Fitting a nanobody to a helical site of mixed polarity

A site that mixes charged, polar and greasy side chains poses a chemical problem: a binder must cover the hydrocarbon while replacing the hydrogen bonds that the polar groups give up with water. The target here, a CATRA-Associated Small Protein domain-containing protein from Allocatelliglobosispora scoriae, presents such a surface on its helices and adjoining loops. All structures and binding outcomes below are computed, not measured.

Target sequence: MSMFDLVASTRSTLLDLQDWQLTPEQWTRVDSLLTDLDAALSRSDTQALRSTRILLELCGPVRITRIGTEPTIAAPEHILERTNHLVHSLSLPLPPEQPARQEDNGDAGR

Starting nanobody: EVQLLESGGGLVQPGGSLRLSCAASGRSISEYSMAWFRQAPGKERELVSEIFRSGRTYYADSVKGRFTISRDNSKNTLYLQMNSLKPEDTAVYYCNALLIARGGSAEYWGQGTLVTVSS

In silico complex, binder last:
């Protein structure tokens, strides 16, 4: 996987968090992984970035239902803010006039 | 959708100042995390500064103390005040609006404005 592909995939996963429904404990785990992503970006550590992206993807909703009694919630506001910052920090060599095509779906709610 | 238009770029001597503007149309910039990026020739695009919906700000270490991001919601405009400019600040500067919120995400870019810092 190229560095460009890794950055794009990581951005895509971060954008997906808006749709996740997780327990508060799971959100705490996600928050820790966001800290690890930020650290990996700060030191340009490609291996850490790759590893942390995989772990973050594994925290997302799984197709296999788990036995659990805790209620799930949407992403807390502070996690959304951290996600915005990380998406900004993961710059892409994109043309300035066009957003990524997949991000156009984010116009819901206007 | 949002359209972003940057202005205020130009040629300036080292030590000088410029103020970049990013006029937005379509939706209020108060709904977005707004940011300035820059790309120098032959380099990757880098984040310069951002202002979150909460009003918190971020600055890259290379510009901290010299650049100030702000917004004026009544004019729907984002600003970047650049002081103590250095040749290393030479780049095309881009405005960005990013929303990640329940129910959707969106990202918009301006066309860019060129800043050249040279004797």
């Amino acid at each position: 996987m190229s560095m460009f592909d890794l950055v794009a995939s990581t951005r895509s996963t971060l954008l997906d968090l808006q749709d996740w429904q997780l327990t508060p404990e799971q959100w705490t785990r996600v928050d820790s992984l966001l800290t690890d992503l930020d650290a990996a970006l700060s030191r340009s550590d490609t291996q850490a970035l790759r590893s942390t992206r995989i772990l973050l993807e594994l925290c997302g909703p799984v197709r296999i239902t788990r036995i659990g009694t805790e209620p799930t919630i949407a992403a807390p506001e502070h996690i959304l803010e951290r996600t915005n910052h990380l998406v900004h920090s993961l710059s892409l060599p994109l043309p300035p006039e066009q957003p990524a095509r997949q991000e156009d779906n984010g116009d819901a709610g206007r | 959708e949002v359209q972003l238009l940057e202005s205020g770029g130009g040629l300036v001597q080292p030590g000088g100042s410029l103020r970049l503007s990013c006029a937005a149309s379509g939706r209020s910039i108060s709904e977005y995390s707004m940011a300035w990026f820059r790309q120098a020739p032959g380099k990757e695009r880098e984040l310069v500064s951002e202002i979150f919906r909460s009003g918190r700000t971020y600055y890259a270490d290379s510009v901290k103390g010299r650049f100030t991001i702000s917004r004026d919601n009544s004019k729907n405009t984002l600003y970047l005040q650049m002081n103590s400019l250095k040749p290393e600040d030479t780049a095309v500067y881009y405005c960005n609006a990013l929303l990640i919120a329940r129910g959707g995400s969106a990202e918009y870019w301006g066309q860019g404005t060129l800043v050249t810092v040279s004797s």

Residues are numbered sequentially along each chain, not by an antibody scheme. The binder's CDR2 loop faces target E81 and H85, its framework meets target H88, and CDR3 reaches from that histidine to target R11, L15 and Q18. Every replacement is in the binder, and each variant is built on and compared with the current lead, initially the starting design.

(1) Given L98→S + E107→A, both in CDR3, predicted binding drops sharply. In the lead, L98 rests against target N84, V87 and H88, and E107 forms a salt bridge with target R11. The variant cannot be placed reliably. Serine offers little nonpolar surface and alanine no charge, so either loss could be responsible.

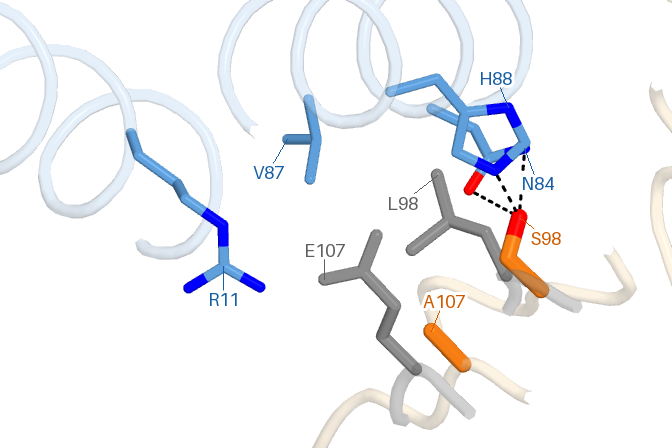
L98→S + E107→A beside target R11, N84, V87 and H88, with old side chains gray, new ones orange and target residues blue. Here and below, any dashes link polar atoms that lie close in one sampled model; the discussion ignores those that don't recur across predictions.

(2) With A101→G introduced in CDR3, the predicted affinity holds about steady. Alanine only grazes target Q18, whereas glycine hydrogen-bonds to it through the backbone. The binder shifts, and its framework R45 gains a hydrogen bond to the backbone of target L92. These additions bring no clear advantage, and the lead is unchanged.

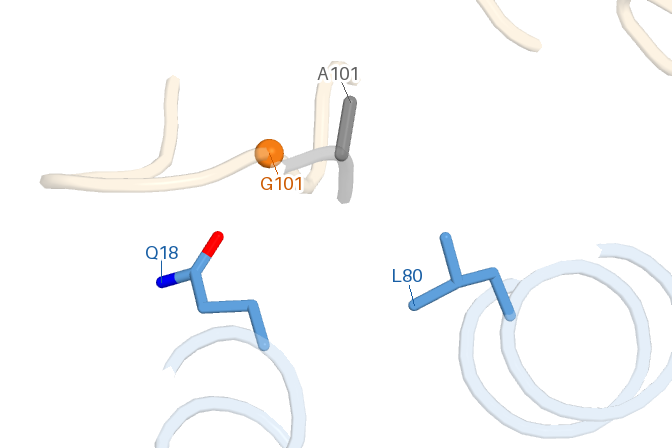
A101→G with target Q18 and L80.

(3) The CDR3 variant A101→Y + G104→M is expected to bind about as tightly as the current lead. Both original residues lie at the fringe of target Q18. Tyrosine now leans on target L80, and the backbone of M104 hydrogen-bonds to Q18. The loop evidently has room for larger side chains here, but the pair is not kept.

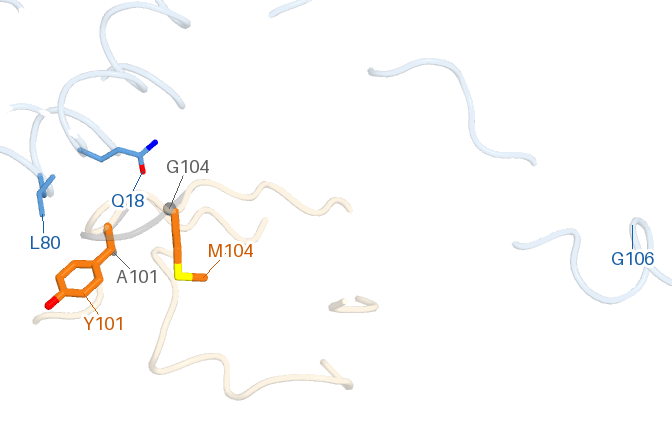
A101→Y + G104→M with target Q18, L80 and G106.

(4) Predicted binding after Y58→Q, in CDR2, is weaker. The tyrosine ring lies against target H85, and with glutamine no dependable binding geometry emerges. A flexible amide is probably a poor substitute for a flat aromatic surface next to histidine.

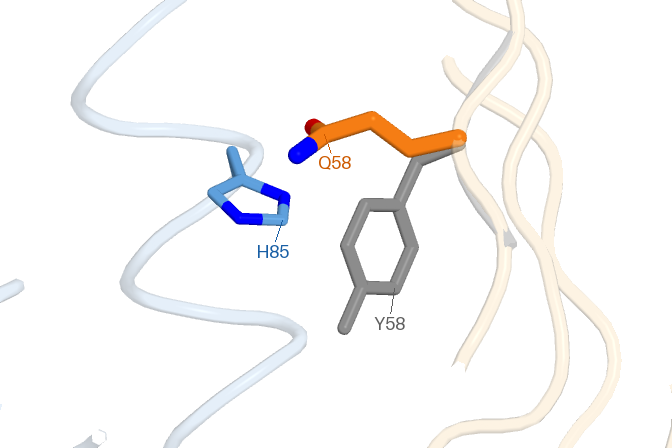
Y58→Q beside target H85, with the variant laid onto the earlier design's pose.

(5) Carrying R56→E + L98→N, the binder is predicted to bind far worse than the current lead. Its placement becomes uncertain. In CDR2, R56 forms a salt bridge with target E81, which glutamate would tend to repel. Asparagine, meanwhile, puts a polar amide where leucine covers target N84, V87 and H88. The two effects cannot be separated.

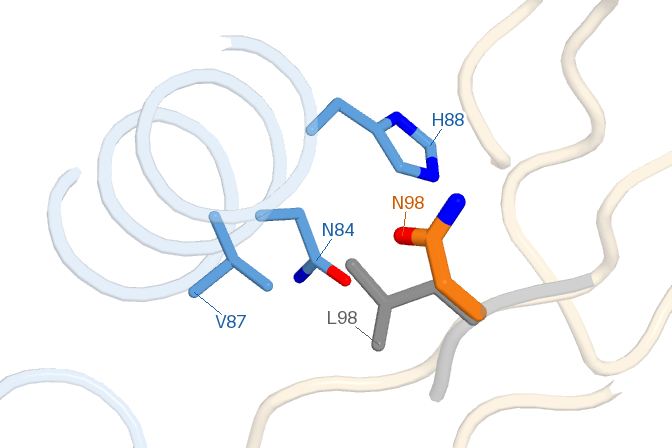
L98→N beside target N84, V87 and H88, with the variant laid onto the earlier design's pose.

(6) Given I100→E in CDR3, computed binding falls steeply. Isoleucine nestles among target L15, Q18, T83, N84 and V87, and the variant finds no convincing fit. The likely cause is the cost of stripping water from a carboxylate in a partly greasy hollow, where none of these neighbours offers a positive charge.

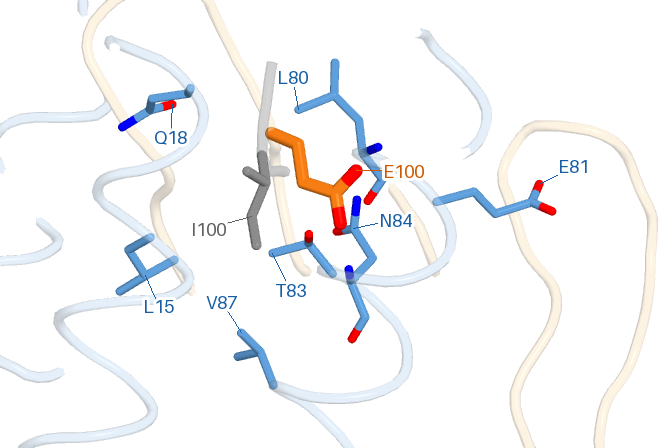
I100→E among target L15, Q18, T83, N84 and V87, with the variant laid onto the earlier design's pose.

(7) With Y58→F + L99→V introduced, the modelled affinity stays roughly level. Phenylalanine keeps the contact with target H85, and neither residue at CDR3 position 99 touches the target consistently. The binder moves, adding a hydrogen bond from its CDR1 residue S33 to target N84. Read beside variant 4, this suggests that the ring at 58 matters more than its hydroxyl. The lead stays.

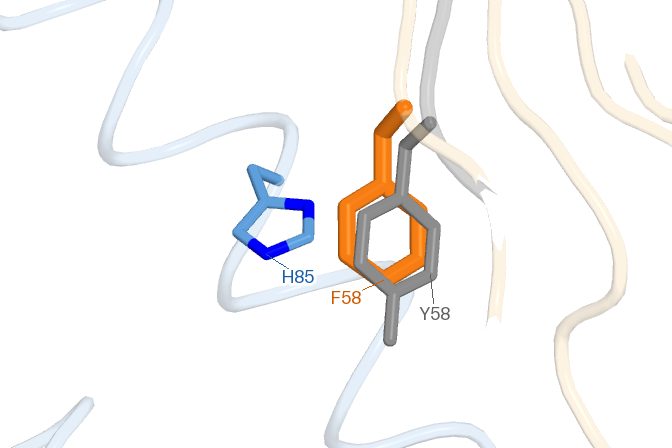
Y58→F with target H85.

(8) The S33→A + R56→S variant is predicted to bind much as the current lead does. Serine 33 sits against target N84, while alanine only brushes N84 and H88. Position 56 gives up its salt bridge with target E81, and the repositioned binder brings F52 against N84. The bridge thus appears dispensable in this setting, although the variant is not adopted.

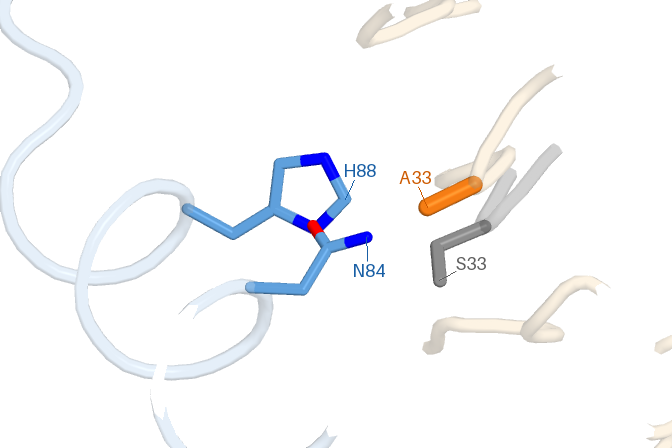
S33→A with target N84 and H88.

(9) Predicted binding after F52→L + G104→E is stronger, and this variant becomes the current lead. In CDR2, phenylalanine contacts target E81 and H85, but leucine only E81. Position 104 remains marginal to target Q18. As the binder resettles, the backbone of its I100 hydrogen-bonds to target N84, and its G103 makes a backbone-to-backbone bond with Q18. The gain may come from this reseating of CDR3, but neither replacement can be credited alone.

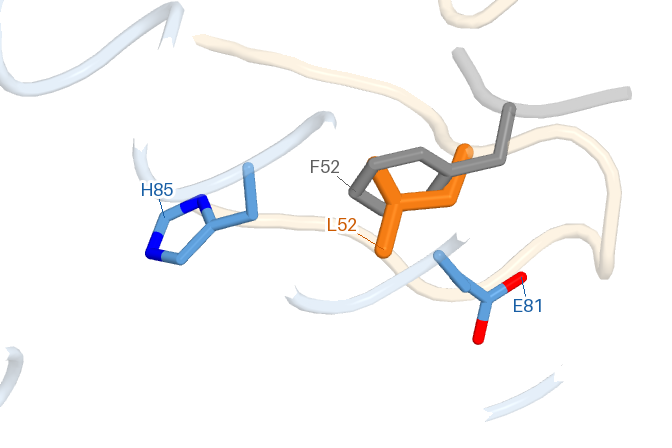
F52→L with target E81 and H85.

(10) Carrying L52→A + L98→I, the binder is expected to bind far worse than the current lead. No trustworthy arrangement is found. Alanine shortens the side chain lying on target E81. Isoleucine is as greasy as leucine but branches nearer the backbone, which may spoil the fit against target N84, V87 and H88. Either change could account for the loss.

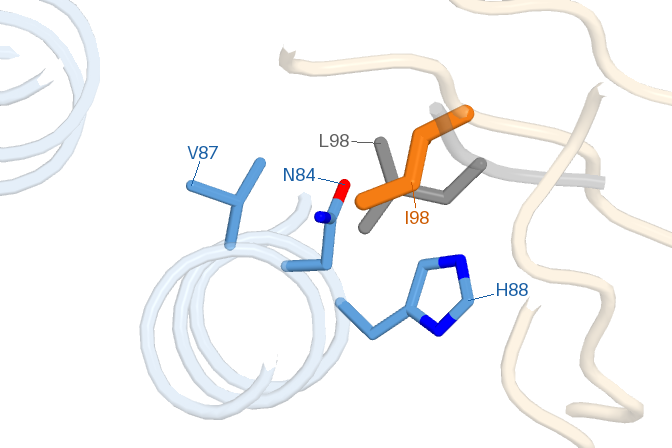
L98→I with target N84, V87 and H88.

(11) Given R56→H + N96→A, predicted binding drops sharply. The variant has no well-defined position on the target. In this lead R56 only skims target E81, whereas N96, in CDR3, hydrogen-bonds to target H88. Alanine's side chain cannot make that bond, so it is the likelier culprit, though it is not tested separately.

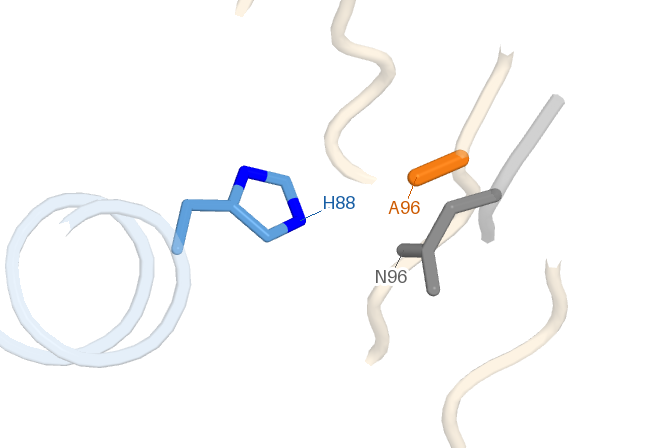
N96→A with target H88.

(12) With L52→A + R53→L introduced in CDR2, the computed affinity falls a long way. The binder shifts, and alanine still reaches target E81. The lead's salt bridge from R53 to target E77 disappears, leaving leucine without a lasting contact. The lost charge may matter, but L52→A also occurs in variant 10, so too little bulk at 52 is equally plausible.

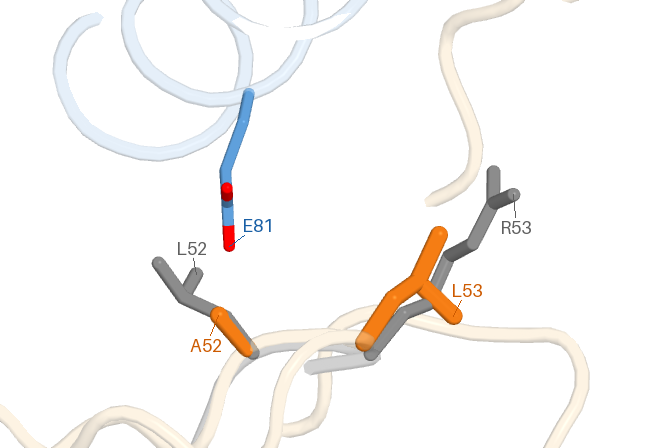
L52→A + R53→L near target E81, with the old binder laid onto the new pose.

(13) The CDR3 variant L98→Y + A106→M is predicted to bind far less tightly than the current lead. It cannot be seated with confidence. A106 has no regular partner on the target, so suspicion falls on tyrosine, which may be too large for leucine's place against target N84, V87 and H88. Methionine could nevertheless disturb the loop.

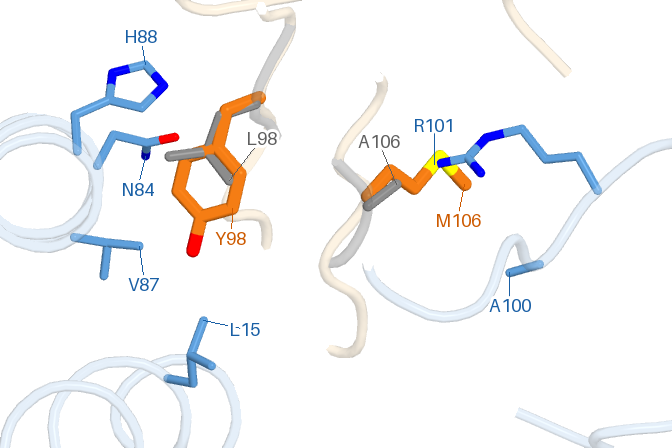
L98→Y + A106→M near target L15, N84, V87 and H88, with the variant laid onto the earlier design's pose.

(14) Modelled binding after A101→M + G103→N, both in CDR3, is weaker. The binder shifts, and position 101 loses its faint contact with target L80 while still grazing Q18. Asparagine retains glycine's backbone bond to target Q18. These small differences do not explain the result, though replacing glycine may restrict the loop's shape.

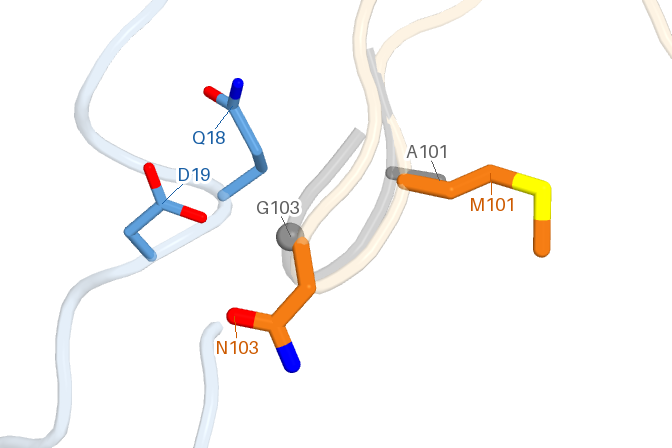
A101→M + G103→N near target Q18 and D19, with the old binder laid onto the new pose.

(15) Carrying A101→G, the binder is predicted to bind better than the current lead, which it replaces. Glycine, like alanine, makes only slight contact with target Q18 and L80. The binder adjusts, however, and the neighbouring R102 gains a salt bridge with target E77 and lies against L80. Added backbone freedom probably lets the arginine reach them. The same replacement is neutral in variant 2, so its value seems to depend on the changes from variant 9.

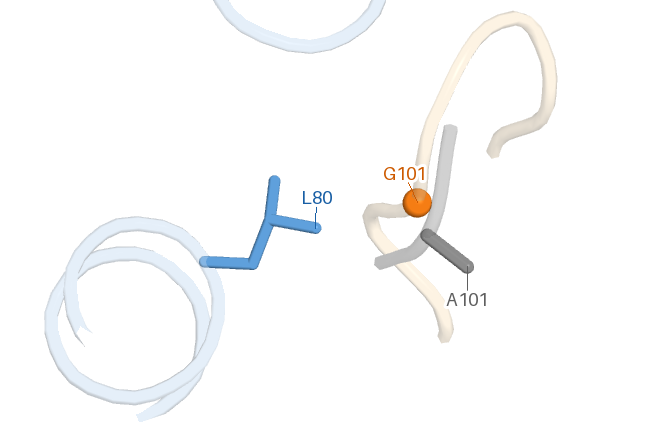
A101→G with target L80.

(16) Given R53→K + I100→V, predicted binding rises, and the pair is carried forward. Lysine only approaches target E77, where arginine forms a salt bridge. Valine keeps isoleucine's contacts with target L15, T83 and N84, including the backbone bond to N84, but no longer reaches V87. The binder also shifts. The thinner contacts do not themselves explain the improvement, and this variant cannot apportion it.

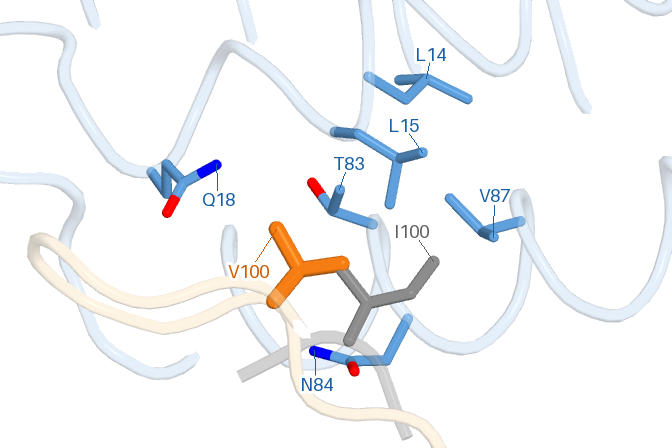
I100→V among target L14, L15, Q18, T83, N84 and V87.

(17) With V100→I introduced, the expected affinity falls. Isoleucine regains target V87 and retains the other contacts, yet valine stays in the lead. Because K53 is unchanged, this reversal isolates position 100 and shows that the smaller residue is favored in this background. The extra carbon may crowd the hollow: touching more of the target need not mean fitting it better.

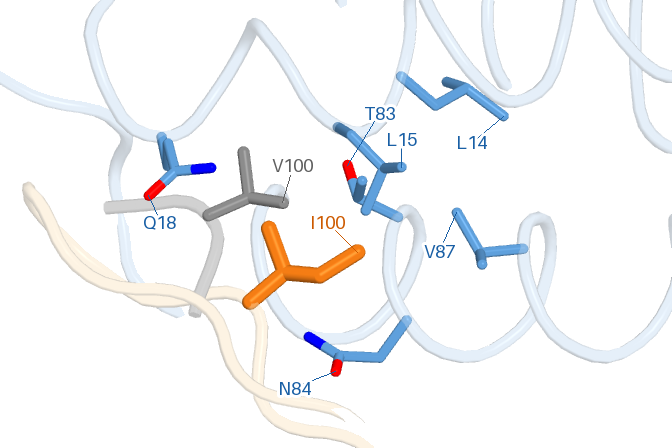
V100→I among target L14, L15, Q18, T83, N84 and V87.

(18) The Y58→W + N96→D variant is predicted to bind much less tightly than the current lead. Tryptophan still meets target H85, and aspartate still hydrogen-bonds to target H88. The binder is displaced, however: its E50 no longer lies against H88, and its V100 loses both target T83 and the backbone bond to N84. The larger ring, or a second carboxylate near H88, may unsettle the wider interface.

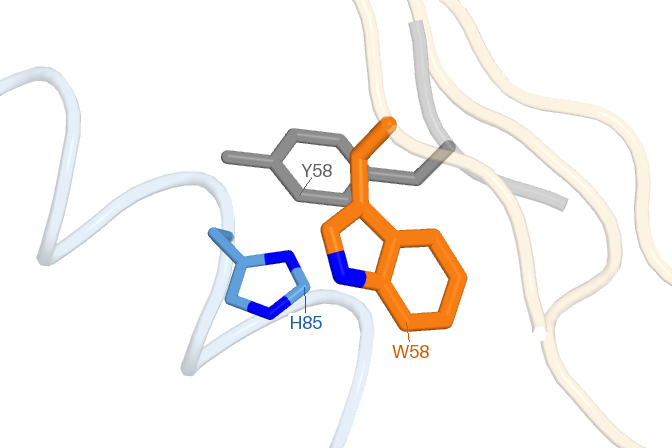
Y58→W with target H85.

The best design overall is variant 16, which carries F52→L + R53→K + I100→V + A101→G + G104→E. It is predicted to bind far better than the starting nanobody, with a confidently modelled interface.

Final sequence: EVQLLESGGGLVQPGGSLRLSCAASGRSISEYSMAWFRQAPGKERELVSEILKSGRTYYADSVKGRFTISRDNSKNTLYLQMNSLKPEDTAVYYCNALLVGRGESAEYWGQGTLVTVSS

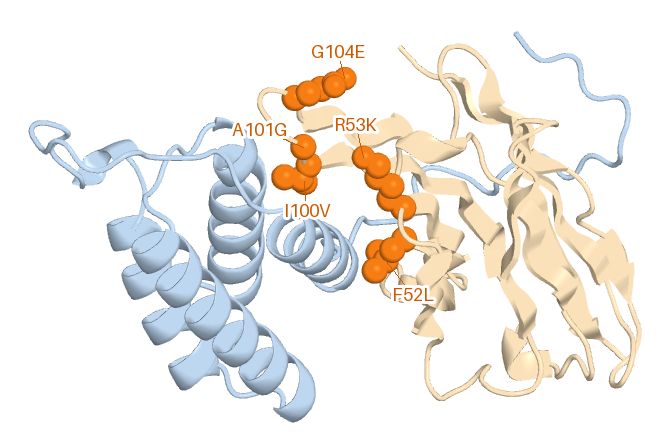
The final complex, with the target pale blue, the binder pale orange and the side chains that differ from the start as orange spheres.

On this target, the predictions favor a binder that surrounds H85 and H88 with both nonpolar surface and hydrogen-bonding partners. Binder E50 bonds to both histidines and N96 to H88, while A35, F37 and L47 lie against H88. An aromatic ring at 58, tyrosine or phenylalanine, suits H85. Leucine at 98 covers target N84, V87 and H88, and every alternative tried fares badly, although always alongside a second replacement.

Toward the edges, they favor a compact hydrophobic residue at binder position 100, ultimately valine, against target L15, T83 and N84. Glycine at 101 accompanies a loop shape in which R102 pairs with target E77, and the backbone of binder residues 103 to 105 bonds to target Q18. The best design also has L52 and S54 at target E81, and E107 paired with target R11.

The clearest things to avoid are a carboxylate at binder position 100 and glutamine in place of the ring at 58. Paired replacements also argue for caution over shrinking 52 to alanine or changing N96. Throughout, the predictions favor side chains sized to preserve the seating of the whole loop over those that merely add a contact.